# Substitutions in an antibody against the La-type domain of La-related protein 1C

Our target was the HTH La-type RNA-binding domain of La-related protein 1C from Arabidopsis thaliana: HYQDPPLHMKLHKQIQYYFSDENLITDIYLRGFMNNEGFVPLRVVAGFKKVAELTDNIQQIVEALQNSPHVEVQGDFIRKRDNWQNWVLR

Our starting binder was this antibody Fv: VH: EVQLVQSGAEVKKPGSSVKVSCKASGGSFNRYWISWVRQAPGQGLEWMGVIFPILGYTNYAQKFQGRVTITADESTSTAYMELSSLRSEDTAVYYCARLDLDEGGSMLTYWGQGTLVTVSS VL: NFMLTQPHSVSESPGKTVTISCTRSSGSIRIGLVQWYQQRPGSAPTTVIYEDSKRLSGVPDRFSGSIDSSSNSASLTISGLKTEDEADYYCQSYDHDEYLVVFGGGTKLTVL

A model of the two together, with the target as the first chain:
């Protein structure tokens, strides 16, 4: 009767949180891996504890974020969709 | 291409401190991290800590907490590693290693030439 | 924290192929981004492979890197061995959760 959320929903929620304004304000480490276009390698995000304990399969992460309105995945990279420029250091 | 040039070899007495510099030249306008890695004679590579110079963020290996300080001066593109309370076991070649994040998102490491620090009485 | 374990030494004849393993003790090798460094005696390390399998410009294509999820290991493979390949080889990965850099213990390659 009682059920845990499916894996894709857990991944979707957690990874969108990392790219939220709330997290990015203090997350020096994540922002340090942003290139000039705001993209972070997916494998950096996959290495965070709350993602790594759910999966080590990058394709599952890509599929979980397929229709996210908050982040976009391009190839092996991910960024915040809106206002990513505000978070790029320099 | 980034080039890293380190300060010259040093001979130190036990109980003193050493400060090694690492000056970067060349390269692109990418994000970068500077790690310090040492290698005792005949031994492997041992990571000491890292700095993200833009924000001054540092993280140190537990073994070196309290003895190592890593700093950077962005105006001179120079990072520094200071190791205090030196012991004979600290005799090693000390390397800086710079992790660059290029515009395509590639994460590539460049190495300095190494600085020999000898601790002897 | 995790450790990266490499064989202490490997040897093989010129023209042959050698594989150097790098096994991760906990957590997945797939997500740590594996680098391989070559260190000749008396010299600083230089990058050979980065991001698991990408060759640095100027590195001969007889050097290749790979990941094996079933053994939780990375491998550096050198084909067509030459005497100039004799060096110490280190794997390295990241612990993104602890914000650490982890090195393997190193492997001495002898070309007989």
């Amino acid at each position: 009767h009682y059920q845990d959320p499916p894996l894709h929903m857990k991944l979707h929620k957690q990874i969108q949180y990392y790219f939220s304004d709330e997290n990015l304000i203090t997350d020096i480490y994540l922002r340090g891996f942003m290139n000039n276009e705001g993209f972070v390698p997916l494998r950096v995000v996959a290495g965070f504890k709350k993602v790594a304990e759910l999966t080590d399969n990058i394709q599952q992460i890509v599929e979980a974020l397929q229709n996210s309105p908050h982040v976009e995945v391009q190839g092996d990279f991910i960024r915040k969709r809106d206002n990513w420029q505000n978070w790029v250091l320099r | 291409e980034v080039q890293l040039v380190q300060s010259g070899a040093e001979v130190k007495k036990p109980g003193s401190s050493v400060k090694v510099s690492c000056k970067a030249s060349g390269g692109s306008f990418n994000r970068y991290w500077i790690s310090w890695v040492r290698q005792a004679p005949g031994q492997g590579l041992e990571w000491m800590g890292v700095i993200f110079p833009i924000l001054g963020y540092t993280n140190y290996a537990q073994k070196f907490q309290g003895r190592v300080t890593i700093t950077a001066d962005e105006s001179t593109s120079t990072a520094y590693m200071e190791l205090s309370s030196l012991r004979s076991e600290d005799t090693a070649v000390y390397y800086c290693a710079r992790l660059d994040l290029d515009e395509g998102g590639s994460m590539l490491t460049y190495w300095g030439q190494g600085t020999l620090v000898t601790v002897s009485s | 924290n995790f450790m990266l374990t490499q064989p202490h030494s490997v040897s093989e004849s010129p023209g042959k192929t050698v594989t150097i393993s790098c096994t991760r003790s906990s957590g997945s090798i797939r997500i740590g981004l594996v680098q391989w460094y070559q260190q000749r005696p008396g010299s600083a390390p230089t990058t050979v492979i980065y991001e698991d399998s990408k060759r640095l410009s100027g590195v001969p294509d007889r050097f290749s890197g790979s990941i094996d999820s079933s053994s939780n290991s990375a491998s550096l493979t050198i084909s067509g061995l030459k005497t100039e390949d004799e060096a110490d080889y280190y794997c390295q990965s990241y612990d993104h959760d602890e914000y650490l850099v982890v090195f393997g213990g190193g492997t001495k390659l002898t070309v007989l």

The site spanned helical residues from Ile28 to Phe33 and from Arg43 to Ala52, along with loop residues such as Pro41, Asp56, Leu89 and Arg90. I will label antibody residues VH or VL, so unlabelled residues are the target's. Numbering is sequential along each chain.

Every structure and every change in binding was predicted by computation, and none was checked by measurement. Each round compared one substitution with the best design so far, which I will call the reference.

## Round 1: VH L55I

We begin in CDR-H2, where VH Leu55 became isoleucine. The starting antibody had no reliable placement on the target, so the leucine's contacts were unknown. Predicted binding was about the same, and the reference stayed. The variant could not be placed reliably either, leaving nothing to interpret.

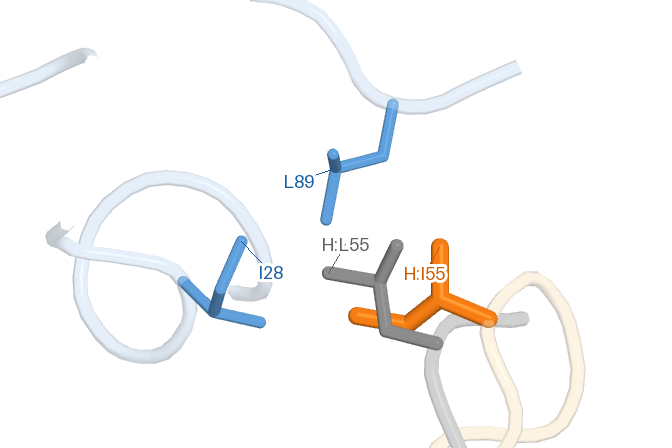
VH L55I is shown near Ile28 and Leu89, with the old side chain gray, the new one orange and target residues blue. Dashes in these pictures mark polar contacts in a single prediction; a bond that most other predictions lack is treated as absent in the text.

## Round 2: VH R31G

In CDR-H1, VH Arg31, whose contacts were likewise unknown, became glycine. The calculation favored this substitution, and it entered the reference. The antibody now took up a defined position, with VH Gly31 just grazing Leu89. Removing a long, positive side chain may have relieved crowding or repulsion near the target's own Arg31 and Arg90.

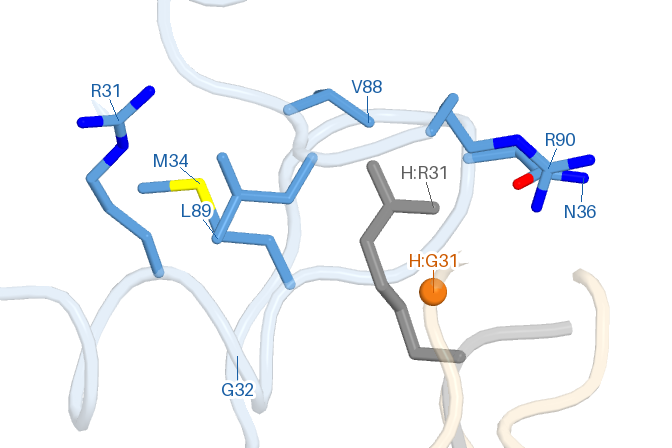
VH R31G is shown with target residues including Arg31, Gly32, Leu89 and Arg90.

## Round 3: VH W33F

VH Trp33 in CDR-H1 lay against Tyr29, Gly32 and Phe33 and hydrogen-bonded to the Gly32 backbone. With phenylalanine in its place, the modelled interaction was essentially unchanged, so tryptophan stayed. The smaller ring kept the packing but lost the hydrogen bond, while other contacts came and went. Aromatic packing may have mattered more here than that bond.

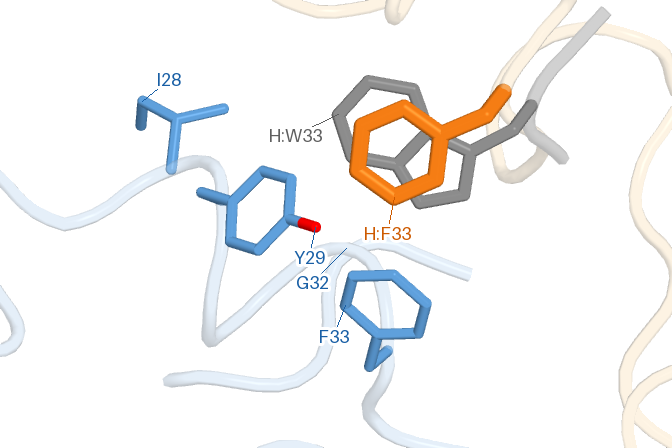
VH W33F is shown beside target Ile28, Tyr29, Gly32 and Phe33.

## Round 4: VL H96Y

Tyrosine replaced VL His96, a CDR-L3 residue that hydrogen-bonded to Tyr29 and touched Tyr29, Phe33, Val44, Gly47 and Phe48. The calculation showed no clear preference, and the reference held. The tyrosine bonded to Tyr29 through its own backbone and contacted Phe33, Arg43, Val44 and Gly47. In this background, the interface apparently adjusted to the larger ring.

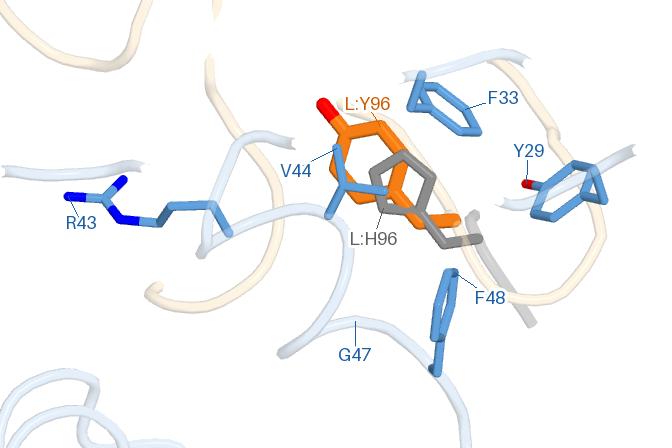
VL H96Y is shown among target Tyr29, Phe33, Arg43, Val44, Gly47 and Phe48.

## Round 5: VL I31K

Over in CDR-L1, VL Ile31 rested on Ala46, Gly47, Ala52 and Asp56. Changing it to lysine was predicted to diminish binding greatly, and the substitution was dropped. The antibody no longer had a dependable placement. You might have expected a salt bridge to Asp56, but burying a charge against the small, nonpolar neighbors was probably too costly.

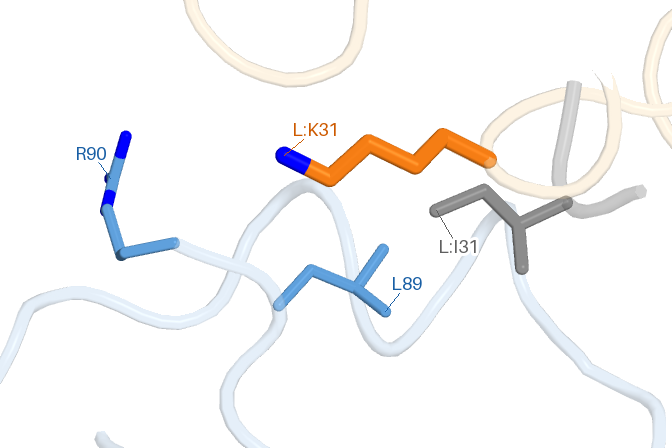
VL I31K is shown near Leu89 and Arg90, with the old binder laid onto the new pose.

## Round 6: VL I31R

The same VL Ile31, on the same patch, was then changed to arginine. Predicted binding was far weaker, so isoleucine remained. Again no trustworthy arrangement emerged, which suggested that this spot suited long, charged side chains poorly.

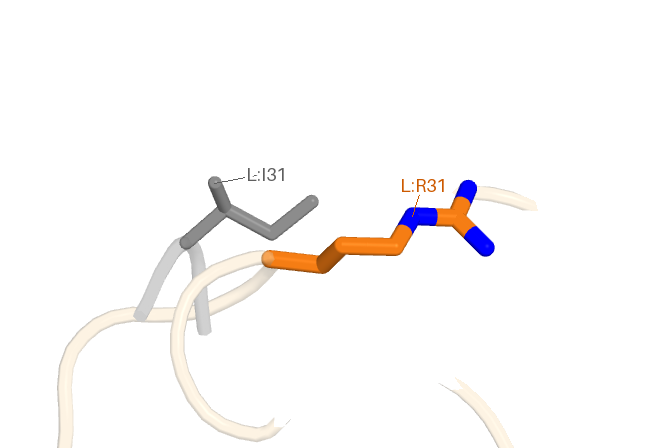
VL I31R is shown with the old binder laid onto the new pose and no target residue close enough to draw.

## Round 7: VL L33F

Further along CDR-L1, VL Leu33, which leaned on Arg43, became phenylalanine. The modelled interaction got stronger, and this variant became the reference. The ring kept Arg43 and also reached Pro41, although VL His96 lost its packing against Tyr29. A flat, nonpolar face plausibly covered the arginine and proline better than a branched side chain did.

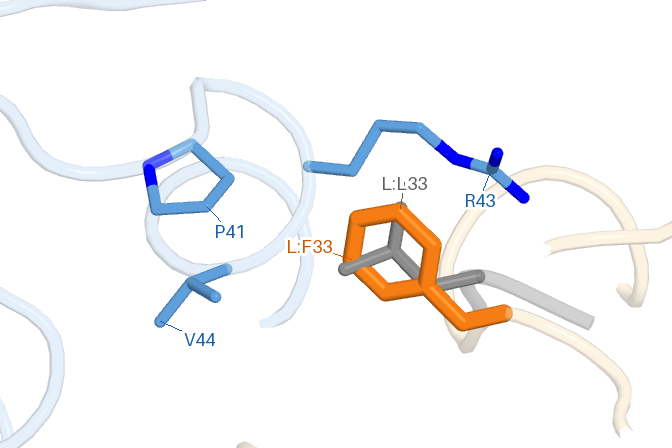
VL L33F is shown against Pro41, Arg43 and Val44.

## Round 8: VL H96E

VL His96 now hydrogen-bonded to Tyr29 and touched Val44, Gly47 and Phe48. Replacing it with glutamate was strongly disfavored by the calculation, and histidine was kept. The complex could not be modelled with confidence, perhaps because a carboxylate had taken the place of a ring on a largely nonpolar surface.

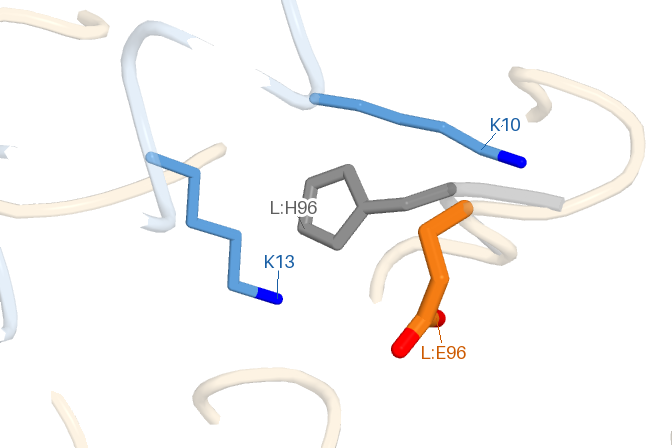
VL H96E is shown near Lys10 and Lys13, with the old binder superimposed on the new pose.

## Round 9: VL F33E

VL Phe33, lying over Pro41 and Arg43, was changed to glutamate. This was expected to hurt binding badly and was discarded. No reliable binding position remained. Any attraction to Arg43 seemingly could not make up for the lost nonpolar packing.

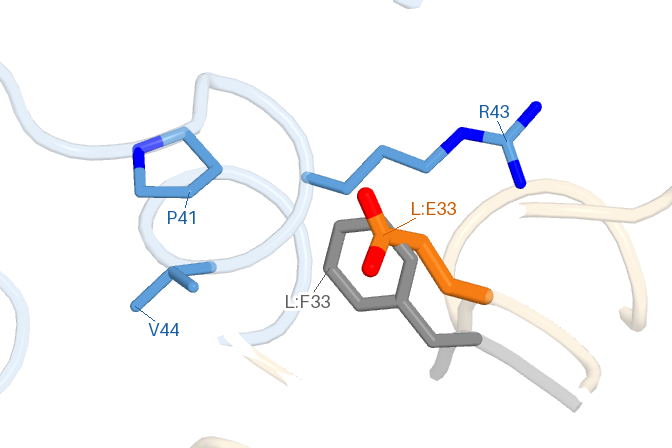
VL F33E is shown with Pro41, Arg43 and Val44.

## Round 10: VH G105V

In CDR-H3, VH Gly105, which only brushed Pro41 and Phe77, became valine. Predicted binding was weaker, so glycine stayed. The valine found no lasting contact. Despite gains on the VL side, VH Trp33 and VH Met107 left the target's Phe33, and VL Arg30 lost its salt bridge to Asp56. The loop may have needed glycine's flexibility.

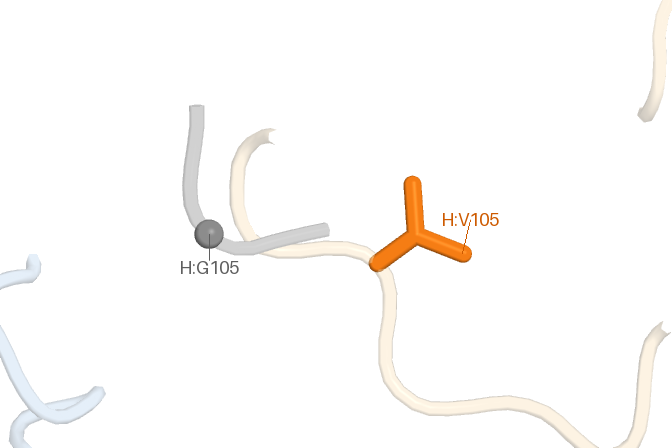
VH G105V is shown with the old binder overlaid on the new pose and no target residue within drawing range.

## Round 11: VL R30E

VL Arg30 in CDR-L1 formed that salt bridge with Asp56, and its backbone hydrogen-bonded to Arg43. Reversing its charge with glutamate left predicted binding about level, and the reference stood. The backbone bond survived, while the bridge and the contacts of VL Ser28 with Asp56 disappeared. The bridge therefore looked dispensable.

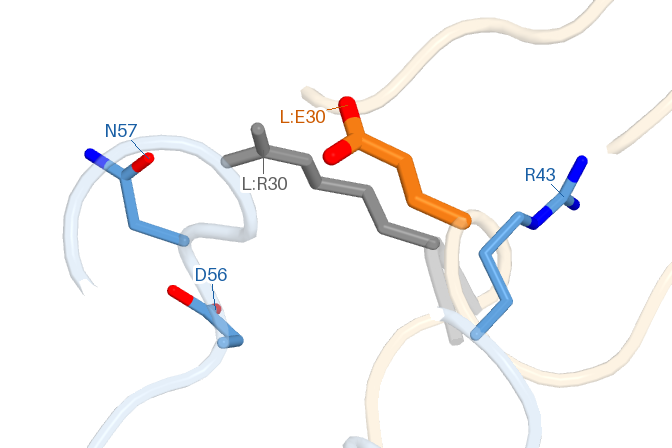
VL R30E is shown beside Arg43, Asp56 and Asn57.

## Round 12: VL I31E

VL Ile31, at this point touching Ala46 and Asp56, became glutamate. The modelled interaction got much weaker, and the substitution was set aside. The antibody could not be positioned with confidence. Repulsion from Asp56 may have contributed, but since both signs had fared badly, the likelier problem was burying any charge here.

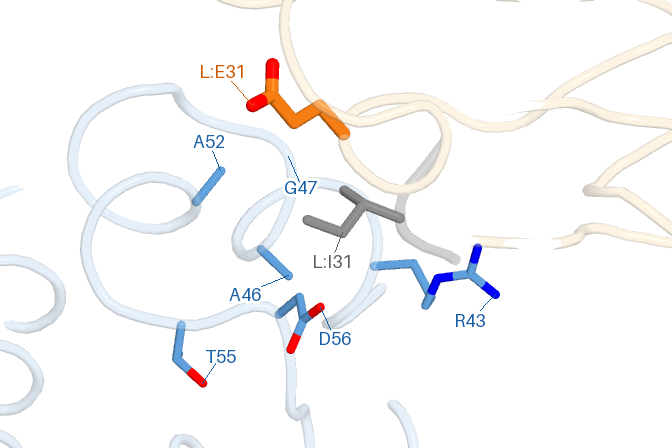
VL I31E is shown with target residues including Ala46, Gly47, Ala52 and Asp56.

## Round 13: VL F33Y

Tyrosine added a hydroxyl to VL Phe33, the ring covering Pro41 and Arg43. The calculation disfavored it, and phenylalanine was retained. Both packing partners remained, while the salt bridge from VL Arg30 to Asp56 vanished. Since that bridge had seemed dispensable, the contacts did not really explain the result. Shielding the hydroxyl from water may have carried a cost.

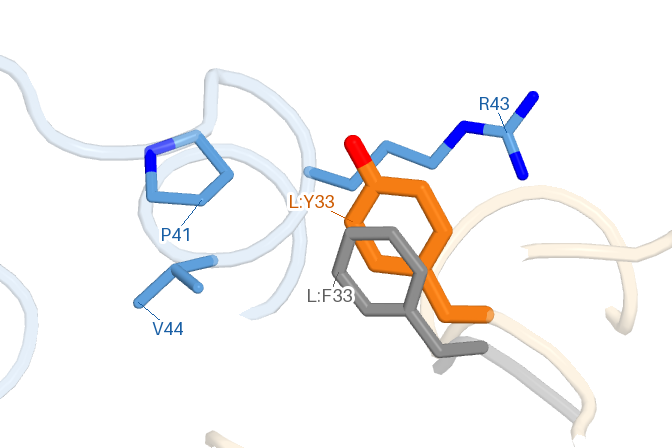
VL F33Y is shown next to Pro41, Arg43 and Val44.

## Round 14: VH F52N

Back in CDR-H2, VH Phe52 sat against Gly32 and Leu89. Substituting asparagine was predicted to diminish binding sharply, so the reference was unchanged. The asparagine scarcely reached Leu89, and VH Trp33 lost its packing and hydrogen bond with Gly32. New bonds from CDR-H1 to Arg90 did not compensate. The phenyl ring probably both covered the target and braced the neighboring tryptophan.

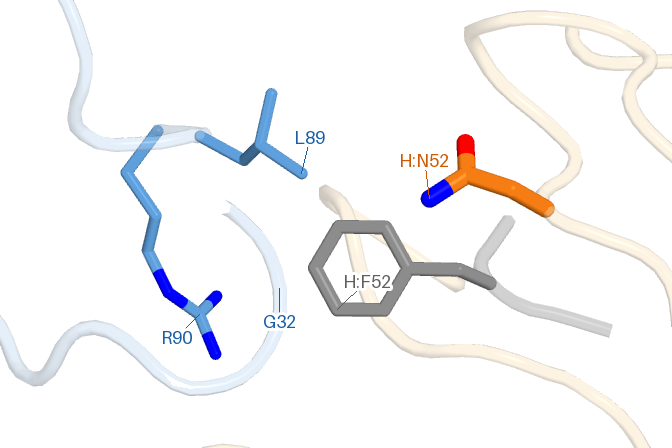
VH F52N is shown with Gly32, Leu89 and Arg90.

## Round 15: VH N30M

VH Asn30 in CDR-H1, which had no persistent target contact, became methionine. This was expected to hurt binding and was not carried forward. The methionine found no steady partner either. VH Tyr32 gained a hydrogen bond to Arg90, but VH Leu99 left Phe33 and VH Leu101 left Arg90. The effect was presumably indirect, and its cause was unclear.

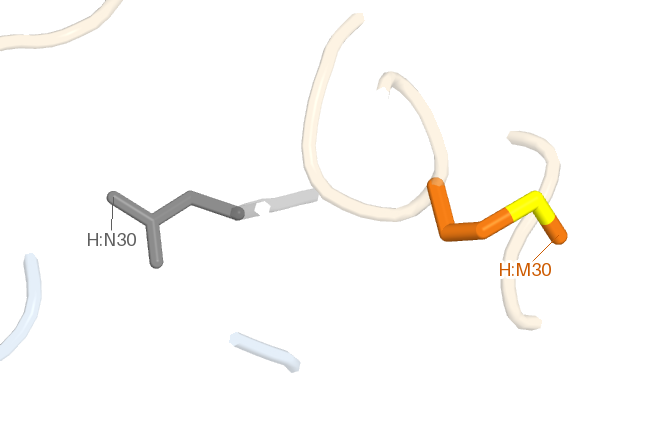
VH N30M is shown with the old binder laid onto the new pose and no target residue near enough to appear.

## Round 16: VL I31W

Tryptophan next replaced VL Ile31 against Ala46 and Asp56. Predicted binding was weaker, and isoleucine stayed. The large ring reached Arg43, Ala46, Gly47, Asp56 and Ile58. However, VL Ser28 lost its hydrogen bond to Asp56, and VH Trp33 lost its bond to Gly32 and its contact with Phe33. The bulk may have shifted the whole antibody, outweighing the broader local contact.

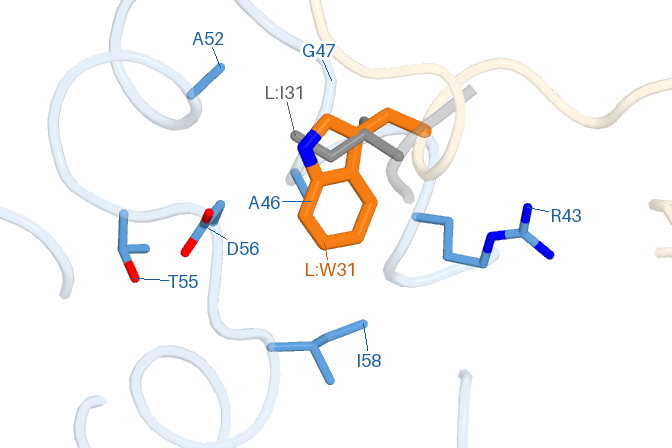
VL I31W is shown with target residues including Arg43, Ala46, Gly47, Asp56 and Ile58.

## Round 17: VL I31H

VL Ile31, still against Ala46 and Asp56, was changed to histidine. This was predicted to boost binding slightly, and it joined the reference. The histidine touched Gly47, Ala52 and Asp56 and hydrogen-bonded to the Thr55 backbone. Among other shifts, the VL Gly32 backbone gained a bond to Arg43, while VL Phe33 left Pro41 and the VL Arg30 salt bridge broke. A compact, probably neutral ring seemed to offer a polar contact without excess bulk.

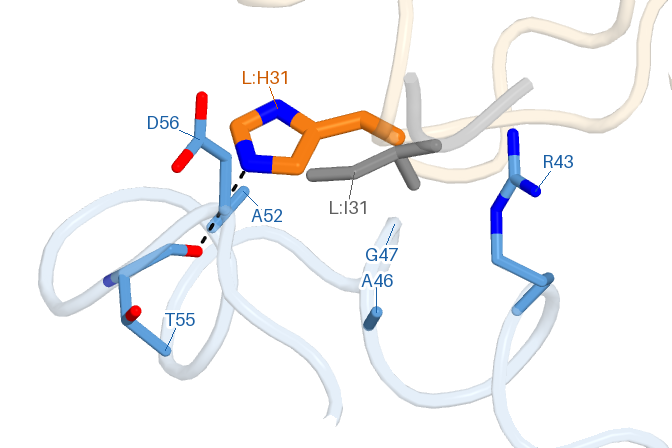
VL I31H is shown with target residues including Gly47, Ala52, Thr55 and Asp56.

## Round 18: VL H96Y

In this reference, VL His96 hydrogen-bonded to Tyr29 and touched Phe33, Val44, Gly47 and Phe48, and it was again changed to tyrosine. The calculation strongly disfavored the substitution, so histidine remained. The tyrosine kept those packing partners and bonded to Tyr29 through its own backbone. Elsewhere, VL Arg30 came close to the similarly charged Arg43, and VH Trp33, VH Ile54 and VH Tyr57 each lost packing.

Recall that this substitution was neutral in round 4. The CDR-L1 changes adopted since then may have left less room to adjust, though neither could be singled out.

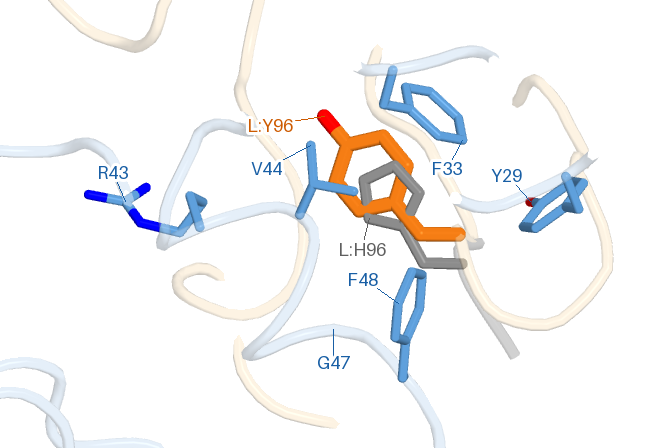
VL H96Y is shown amid target Tyr29, Phe33, Arg43, Val44, Gly47 and Phe48.

## VH R31G with VL L33F/I31H

The best design overall combined VH R31G with VL L33F/I31H: VH: EVQLVQSGAEVKKPGSSVKVSCKASGGSFNGYWISWVRQAPGQGLEWMGVIFPILGYTNYAQKFQGRVTITADESTSTAYMELSSLRSEDTAVYYCARLDLDEGGSMLTYWGQGTLVTVSS VL: NFMLTQPHSVSESPGKTVTISCTRSSGSIRHGFVQWYQQRPGSAPTTVIYEDSKRLSGVPDRFSGSIDSSSNSASLTISGLKTEDEADYYCQSYDHDEYLVVFGGGTKLTVL

Its predicted binding was far stronger than that of the starting antibody, although confidence in the modelled interface was only moderate.

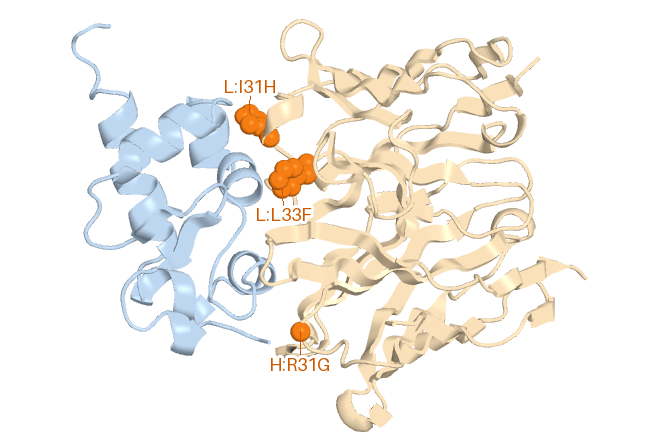
The whole final complex is shown with the target pale blue, the binder pale orange and the side chains that differ from the start as orange spheres.

So what did this target want from a binder? In VH, the predictions favored aromatic rings at positions 33 and 52, covering Tyr29, Gly32, Phe33 and Leu89, with either tryptophan or phenylalanine serving at VH position 33. They preferred glycine to arginine at VH position 31, where the backbone bonded to Arg90, and glycine to valine at VH position 105.

In VL, they favored phenylalanine at position 33 against Arg43, and histidine at position 96, bonded to Tyr29 and packed among Phe33, Val44, Gly47 and Phe48. At VL position 31 they called for a medium-sized, uncharged side chain, with histidine narrowly ahead of isoleucine.

The predictions argued against charge or great bulk at VL position 31, glutamate at VL positions 33 and 96, and a small polar residue at VH position 52. They also disfavored tyrosine at VL position 33 and, in the final background, at VL position 96. Despite the charged residues around this site, they rewarded well-fitted, neutral side chains over added opposite charges.